# Antibody design against a Bacillota Se/S carrier-like protein

The binder, an antibody Fv, covers the C-terminal strand and tail of a putative Se/S carrier protein-like domain-containing protein from Bacillota, along with a neighbouring strand, nearby loops and the edge of a helix. The target sequence may represent just one domain of that protein.

Target: MNLDSYYVATFYSTNYALKCEKILKTKNLNIKLIPVPRQVSSNCGLAARFSPECLSIFLDLCKEGTIEVEGVYSVEKDGKSLTFTELDLT

Starting design: VH: EVQLVESGGGLVQPGGSLRLSCAASGFPLSYKYIHWVRQAPGKGLEWVAEFLPKDGSIYYADSVKGRFTISADTSKNTAYLQMNSLRAEDTAVYYCARANLVITETQIQKFLAYWGQGTLVTVSS VL: DIQMTQSPSSLSASVGDRVTITCRASQSIDDALAWYQQKPGKAPKLLIYSADKLQSGVPSRFSGSRSGTDFTLTISSLQPEDFATYYCQQVFSLPSTFGQGTKVEIK

Predicted structure:
Amino acid sequence: MNLDSYYVATFYSTNYALKCEKILKTKNLNIKLIPVPRQVSSNCGLAARFSPECLSIFLDLCKEGTIEVEGVYSVEKDGKSLTFTELDLT
Amino acid sequence: EVQLVESGGGLVQPGGSLRLSCAASGFPLSYKYIHWVRQAPGKGLEWVAEFLPKDGSIYYADSVKGRFTISADTSKNTAYLQMNSLRAEDTAVYYCARANLVITETQIQKFLAYWGQGTLVTVSS
Amino acid sequence: DIQMTQSPSSLSASVGDRVTITCRASQSIDDALAWYQQKPGKAPKLLIYSADKLQSGVPSRFSGSRSGTDFTLTISSLQPEDFATYYCQQVFSLPSTFGQGTKVEIK
Repeated sequence: MNLDSYYVATFYSTNYALKCEKILKTKNLNIKLIPVPRQVSSNCGLAARFSPECLSIFLDLCKEGTIEVEGVYSVEKDGKSLTFTELDLT
Repeated sequence: EVQLVESGGGLVQPGGSLRLSCAASGFPLSYKYIHWVRQAPGKGLEWVAEFLPKDGSIYYADSVKGRFTISADTSKNTAYLQMNSLRAEDTAVYYCARANLVITETQIQKFLAYWGQGTLVTVSS
Repeated sequence: DIQMTQSPSSLSASVGDRVTITCRASQSIDDALAWYQQKPGKAPKLLIYSADKLQSGVPSRFSGSRSGTDFTLTISSLQPEDFATYYCQQVFSLPSTFGQGTKVEIK
């Protein structure tokens, strides 16, 4: 597992987060619900973490409306610190 | 599809008032940084204000502070720029924009990824 | 306030030329710099964020770089649709500020 690069999706509510997890499990995608990182302001205390191989499918699901997210961030380690970059979901 | 549509521009006399609207669609306005940027005819871009409706944080450029007020109506998914005590130098196309973020340990960088098409405000006698 | 000094103010170039535009910050802004393209009568379009990151949907002929407080936008092979005015913006601290712009014209 590459711990230096991953993605975090934030949600408008817990229900959205749980729906996202269920949908991704039916598609055999490995996704983990985590507490939302403190650096990211979110309306919901849950976020979804996933690795780069899931990104393209995840974004397609967002574009078609199957998954509704507040935002998606790429996360990179910069020395001892993390950088969160909001992705363009279009 | 993310869209921002400005409206409410027009001709107004010096000292007058005008309210601009920024109607957002494709995302809930409350959760994103909304900026106002203006451009005088034939001139460059000037940042005017930044607003995060969710927590009410607002920052104004010195050139408009005390005269302009930004607000939102979340039920209409619309931000507003109330402009009072208008001057000739306020003549510009006014854009609203939504930021995408880059968050580091020390910064929240706000890059204007989505723009409306602008609305013209002319302040003239 | 942080001032952004952009150069040149205008330039003439031909299709296929390599074009370089620079922007200098009056103090350190780390990588907190954006580049925008604006065509007449249109809203600005984000090209580059965080000094050297390419925005989604922007052609790869556009690139950004940083050396200290000097920032560069490069168009490797100018296309007809690239004739426009370009602006840098610092987003390091409020108030955010733009450079004065660089107009790229057909030769």

HC and LC mark the binder's heavy and light chains, and numbering is sequential along each chain. All structures and binding outcomes here are computational estimates, and none has been measured.

At the start, CDR-H3 lies along the target's last strand, with main-chain hydrogen bonds from HC Leu101 to target Glu86 and from HC Ile103 to target Phe84. CDR-H1 sits over target Tyr12 and Glu70. Each design makes a swap in the incumbent, the best design so far, and is compared with it.

## 1. HC K32E

HC K32E is predicted to destabilize the complex severely and is dropped. In CDR-H1, the lysine forms a salt bridge with target Glu86 and a hydrogen bond to the backbone of target Glu70. With glutamate, the model cannot place the binder reliably, so there are no new contacts to read. Replacing an attraction with a repulsion is the likely cause.

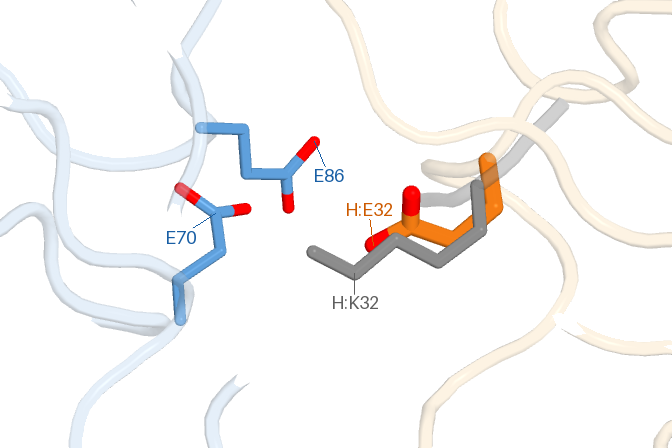
HC K32E with target Glu70 and Glu86, showing the old side chain in gray, the new one in orange and target residues in blue. Here and below, any dashes link polar atoms that lie close in one sampled model; the text follows the consensus of the predictions, so the two can differ.

## 2. HC L101Y

By the model, HC L101Y makes the antibody less likely to bind, so leucine stays. This CDR-H3 position holds target Glu86 through its backbone, and tyrosine preserves those bonds. Elsewhere, HC Tyr114 comes to rest against target Thr90, while HC Lys54 loses its hydrogen bond to target Ser41. The larger ring may nudge the surrounding interface out of position.

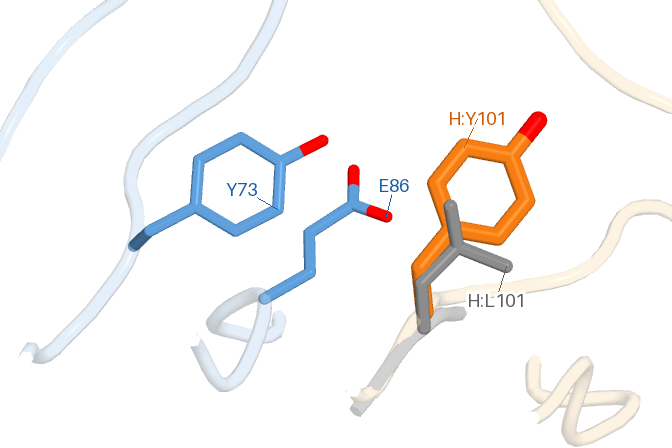
HC L101Y beside target Tyr73 and Glu86.

## 3. HC Y33W

Predicted stability is essentially unchanged by HC Y33W, and the incumbent stands. Neither aromatic side chain makes a lasting contact with the target from this CDR-H1 position, so the extra surface of tryptophan probably goes unused.

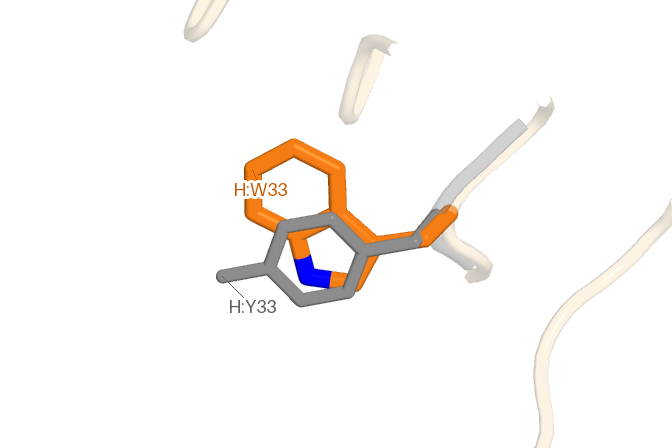
HC Y33W, with no target residue near enough to draw.

## 4. HC Y31E

The CDR-H1 swap HC Y31E is predicted to destabilize the complex and is not kept. Tyrosine lies against target Tyr12 and Asn43 and hydrogen-bonds to the latter. Glutamate retains that bond and the contact with target Tyr12, but loses the packing against target Asn43 and brings a negative charge close to target Glu70. Repulsion and reduced packing may both contribute.

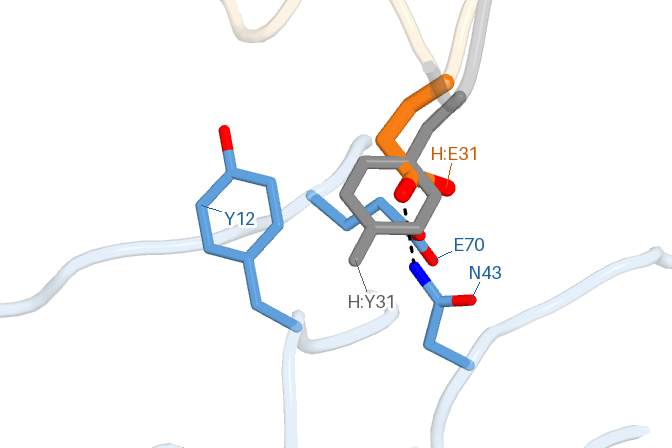
HC Y31E among target Tyr12, Asn43 and Glu70.

## 5. LC S56N

With LC S56N, the model finds binding about as likely as before, and serine remains. This CDR-L2 residue only grazes target Asp88, and asparagine finds no consistent partner. An exchange of small polar groups at the rim appears to matter little.

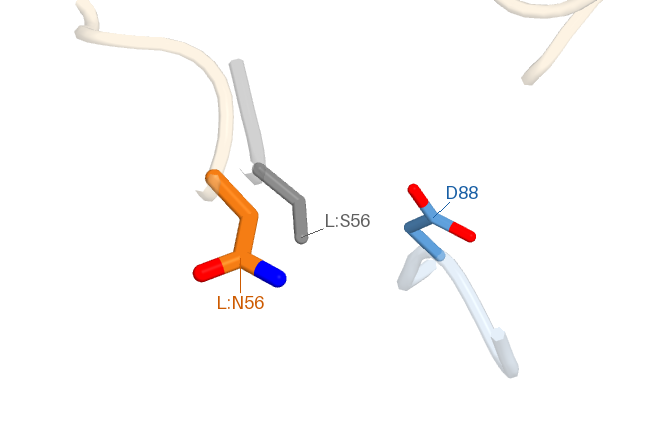
LC S56N near target Asp88.

## 6. HC Y114R

HC Y114R is predicted to stabilize the complex and becomes the incumbent. At the end of CDR-H3, tyrosine's hydrogen bond to target Asp88 gives way to a salt bridge from arginine. HC Arg98 also gains a salt bridge to that aspartate. A carboxylate on the target's tail plausibly suits these charged hydrogen-bond donors better than a neutral hydroxyl.

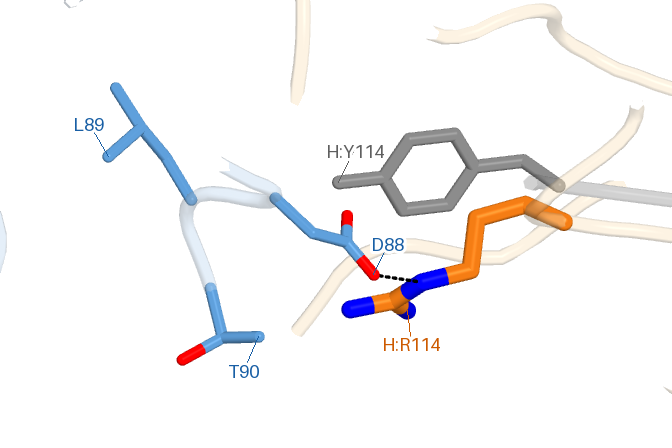
HC Y114R with target Asp88, Leu89 and Thr90.

## 7. HC A99T

The design carrying HC A99T is less likely to bind, by the model, and is set aside. Alanine and threonine both just brush target Glu86, so the contacts do not explain the loss. A branched side chain may fit poorly at the base of CDR-H3.

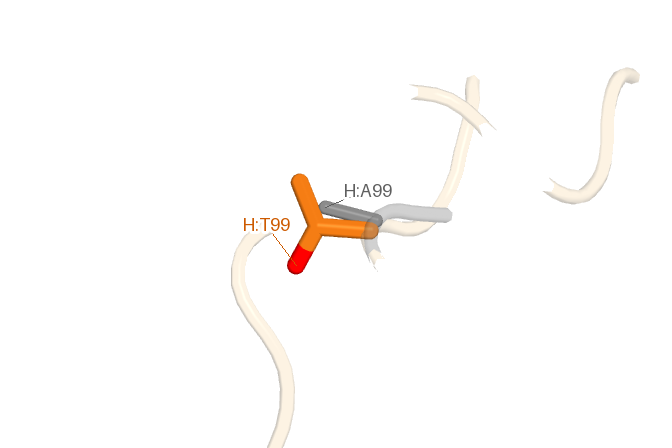
HC A99T, with no target residue within drawing distance.

## 8. HC E105S

HC E105S has little effect on predicted stability, so glutamate is retained. In the incumbent, this CDR-H3 side chain leans on target Ser81, whereas the shorter serine only skims target Ser81 and Leu82. That packing seems to contribute little here.

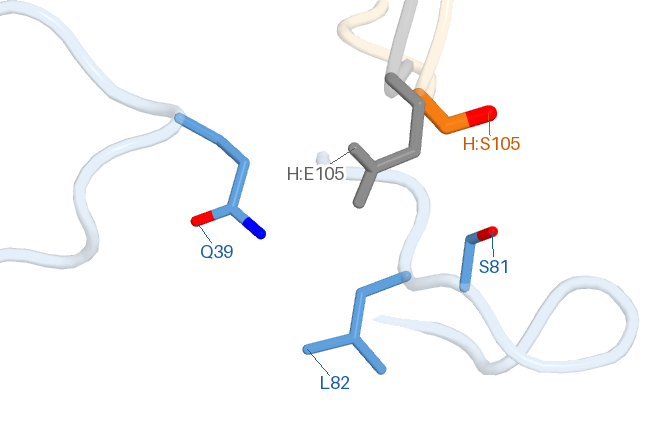
HC E105S alongside target Gln39, Ser81 and Leu82.

## 9. HC I103H

The model makes binding far less likely with HC I103H, and the swap is discarded. From CDR-H3, isoleucine nestles against target Gln39 and Val40 while its backbone pairs with target Phe84. Histidine keeps all of this, reaches target Tyr73 and hydrogen-bonds to the backbone of target Gln39. HC Lys54 also gains a bond to target Asn43.

The added contacts do not account for the outcome. One possibility is that the site prefers an aliphatic group, and burying a polar imidazole costs more than the new bonds repay.

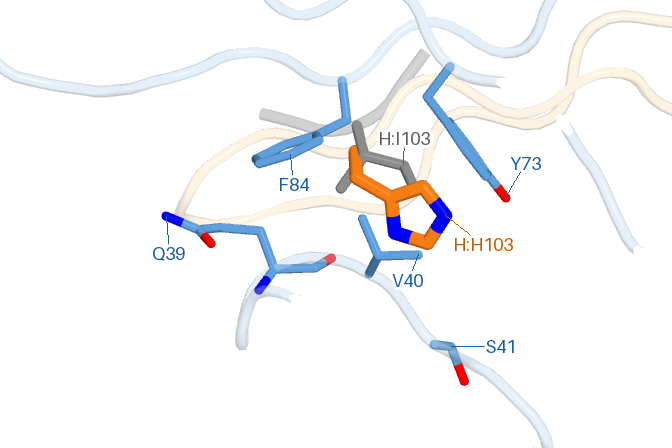
HC I103H with target Gln39, Val40, Ser41, Tyr73 and Phe84.

## 10. HC L101Y

Now made alongside HC Arg114, HC L101Y is again predicted to destabilize the complex and is left out. Its backbone bonds to target Glu86 persist. HC Lys54 gains packing against target Asn43, HC Asn100 meets target Glu86, and HC Glu105 forms a salt bridge with target Arg38.

However, HC Lys32 loses its bond to the backbone of target Glu70, and HC Arg98 its salt bridge with target Asp88. In both backgrounds, tyrosine appears to disturb polar contacts beyond its own position.

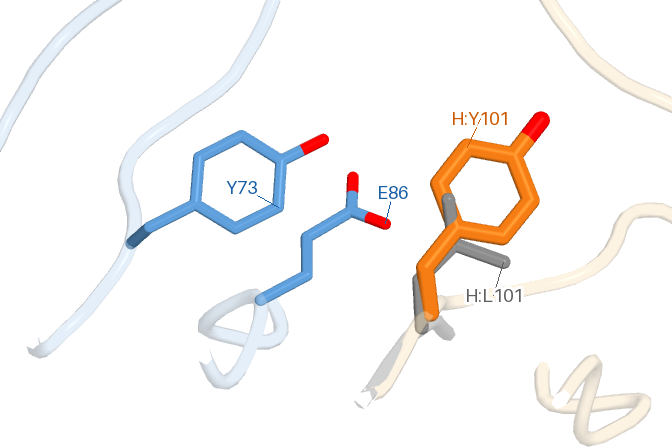
HC L101Y shown with target Tyr73 and Glu86.

## 11. HC K32I

A large destabilization is predicted for HC K32I, so the incumbent holds. Isoleucine has no stable target contact to replace lysine's links to target Glu70 and Glu86. The binder shifts, and the salt bridge between HC Arg98 and target Asp88 disappears. Since even an uncharged replacement does so poorly, lysine probably helps anchor the binder's orientation.

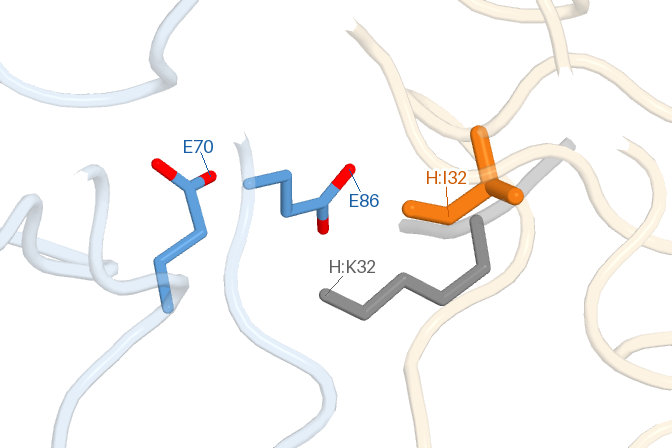
HC K32I near target Glu70 and Glu86.

## 12. HC K32H

HC K32H leaves the antibody less likely to bind, by the model, and lysine is kept. Histidine hydrogen-bonds to target Tyr12 but gives up the links to target Glu70 and Glu86. HC Asn100 settles against target Glu86, while HC Arg98 loses its salt bridge with target Asp88. The new bond may explain why the penalty is milder than with isoleucine, but a shorter, mostly neutral side chain seems a poor substitute for lysine.

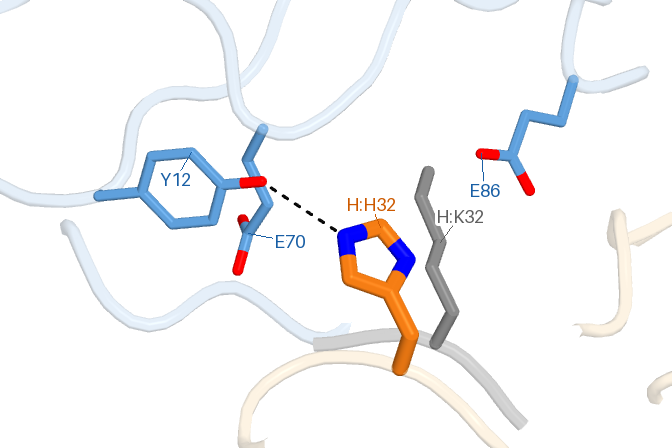
HC K32H with target Tyr12, Glu70 and Glu86.

## 13. HC P28R

HC P28R makes the antibody more likely to bind, by the model, and is carried forward. Proline at this CDR-H1 position rests against target Tyr12. Arginine preserves that contact and extends to a hydrogen bond with target Tyr16 and a salt bridge with target Glu68. HC Tyr31 also gains packing against target Glu70. The benefit probably comes from a side chain whose stem can cover the aromatic ring while its charged tip reaches new partners.

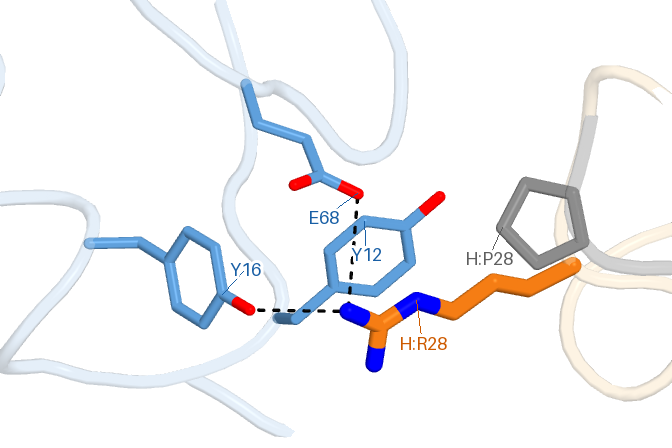
HC P28R among target Tyr12, Tyr16 and Glu68.

## 14. HC F111R

The CDR-H3 swap HC F111R is predicted to stabilize the complex and joins the incumbent. Phenylalanine has no persistent target contact, whereas arginine donates a hydrogen bond to the backbone of target Glu86.

Around it, HC Arg98 gains a bond to the backbone of target Leu89, HC Asn100 closes against target Glu86, and HC Glu105 forms a salt bridge with target Arg38. HC Val102 loses its contact with target Thr85. The gain may reflect both the direct bond and a reseating of the loop.

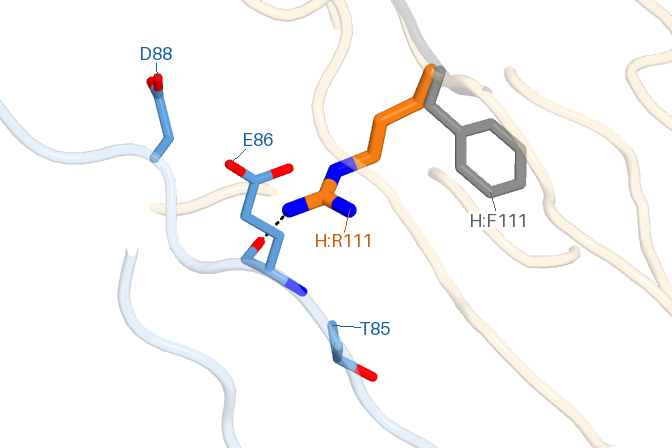
HC F111R beside target Thr85, Glu86 and Asp88.

## 15. HC L101V

HC L101V is roughly neutral in the prediction and is not adopted. Valine maintains the backbone bonds to target Glu86 and adds packing against it. HC Glu105 trades its salt bridge with target Arg38 for a hydrogen bond to target Ser81. Taken with the tyrosine designs, this suggests that HC position 101 works mainly through its backbone and tolerates a modest aliphatic side chain.

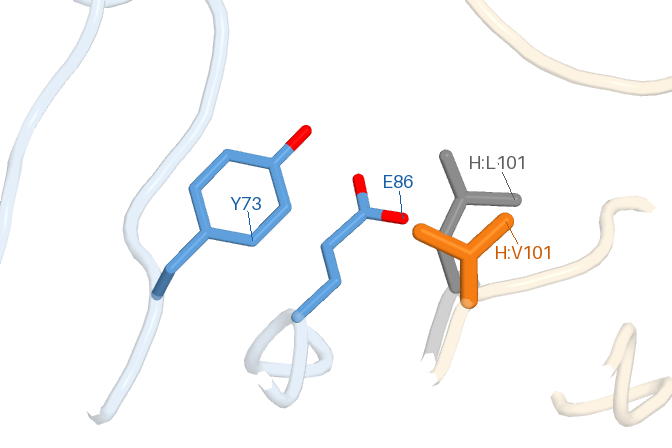
HC L101V with target Tyr73 and Glu86.

## The resulting design and what the target wants

The best design is HC P28R/F111R/Y114R. By the model, it is far more likely to bind than the starting antibody, and its interface is predicted with confidence.

Final design: VH: EVQLVESGGGLVQPGGSLRLSCAASGFRLSYKYIHWVRQAPGKGLEWVAEFLPKDGSIYYADSVKGRFTISADTSKNTAYLQMNSLRAEDTAVYYCARANLVITETQIQKRLARWGQGTLVTVSS VL: DIQMTQSPSSLSASVGDRVTITCRASQSIDDALAWYQQKPGKAPKLLIYSADKLQSGVPSRFSGSRSGTDFTLTISSLQPEDFATYYCQQVFSLPSTFGQGTKVEIK

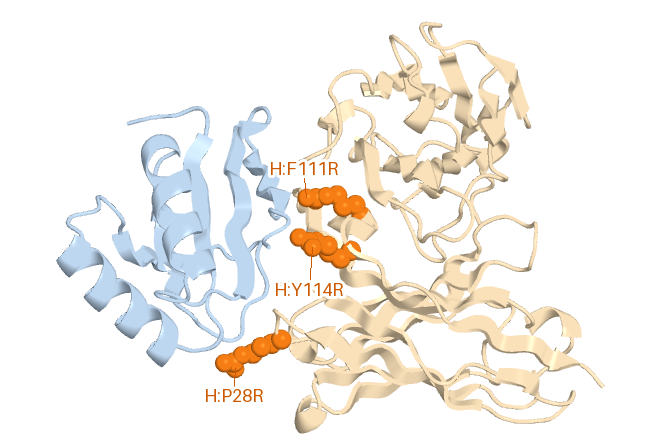
The whole final complex, with the target pale blue, the binder pale orange and side chains that differ from the start as orange spheres.

The predictions favor long, positively charged side chains facing the target's acidic residues and exposed backbone. Lysine at HC 32 links target Glu70 and Glu86, and outperforms every replacement tried. Arginine suits HC 28 for target Tyr12, Tyr16 and Glu68, HC 111 for the backbone of target Glu86, and HC 114 for target Asp88, which it shares with HC Arg98.

They also favor keeping CDR-H3 paired with the main chain of target Phe84 and Glu86, with leucine or valine at HC 101 and isoleucine at HC 103 against target Gln39 and Val40. Tyrosine is preferred at HC 31, as is alanine at HC 99. The swaps tried at HC 33, HC 105 and LC 56 make little predicted difference.

The changes to avoid, by the model, are acids at HC 31 or 32, removal of the positive charge at HC 32, threonine at HC 99, a bulky ring at HC 101 and a polar ring at HC 103, even when the swap adds contacts.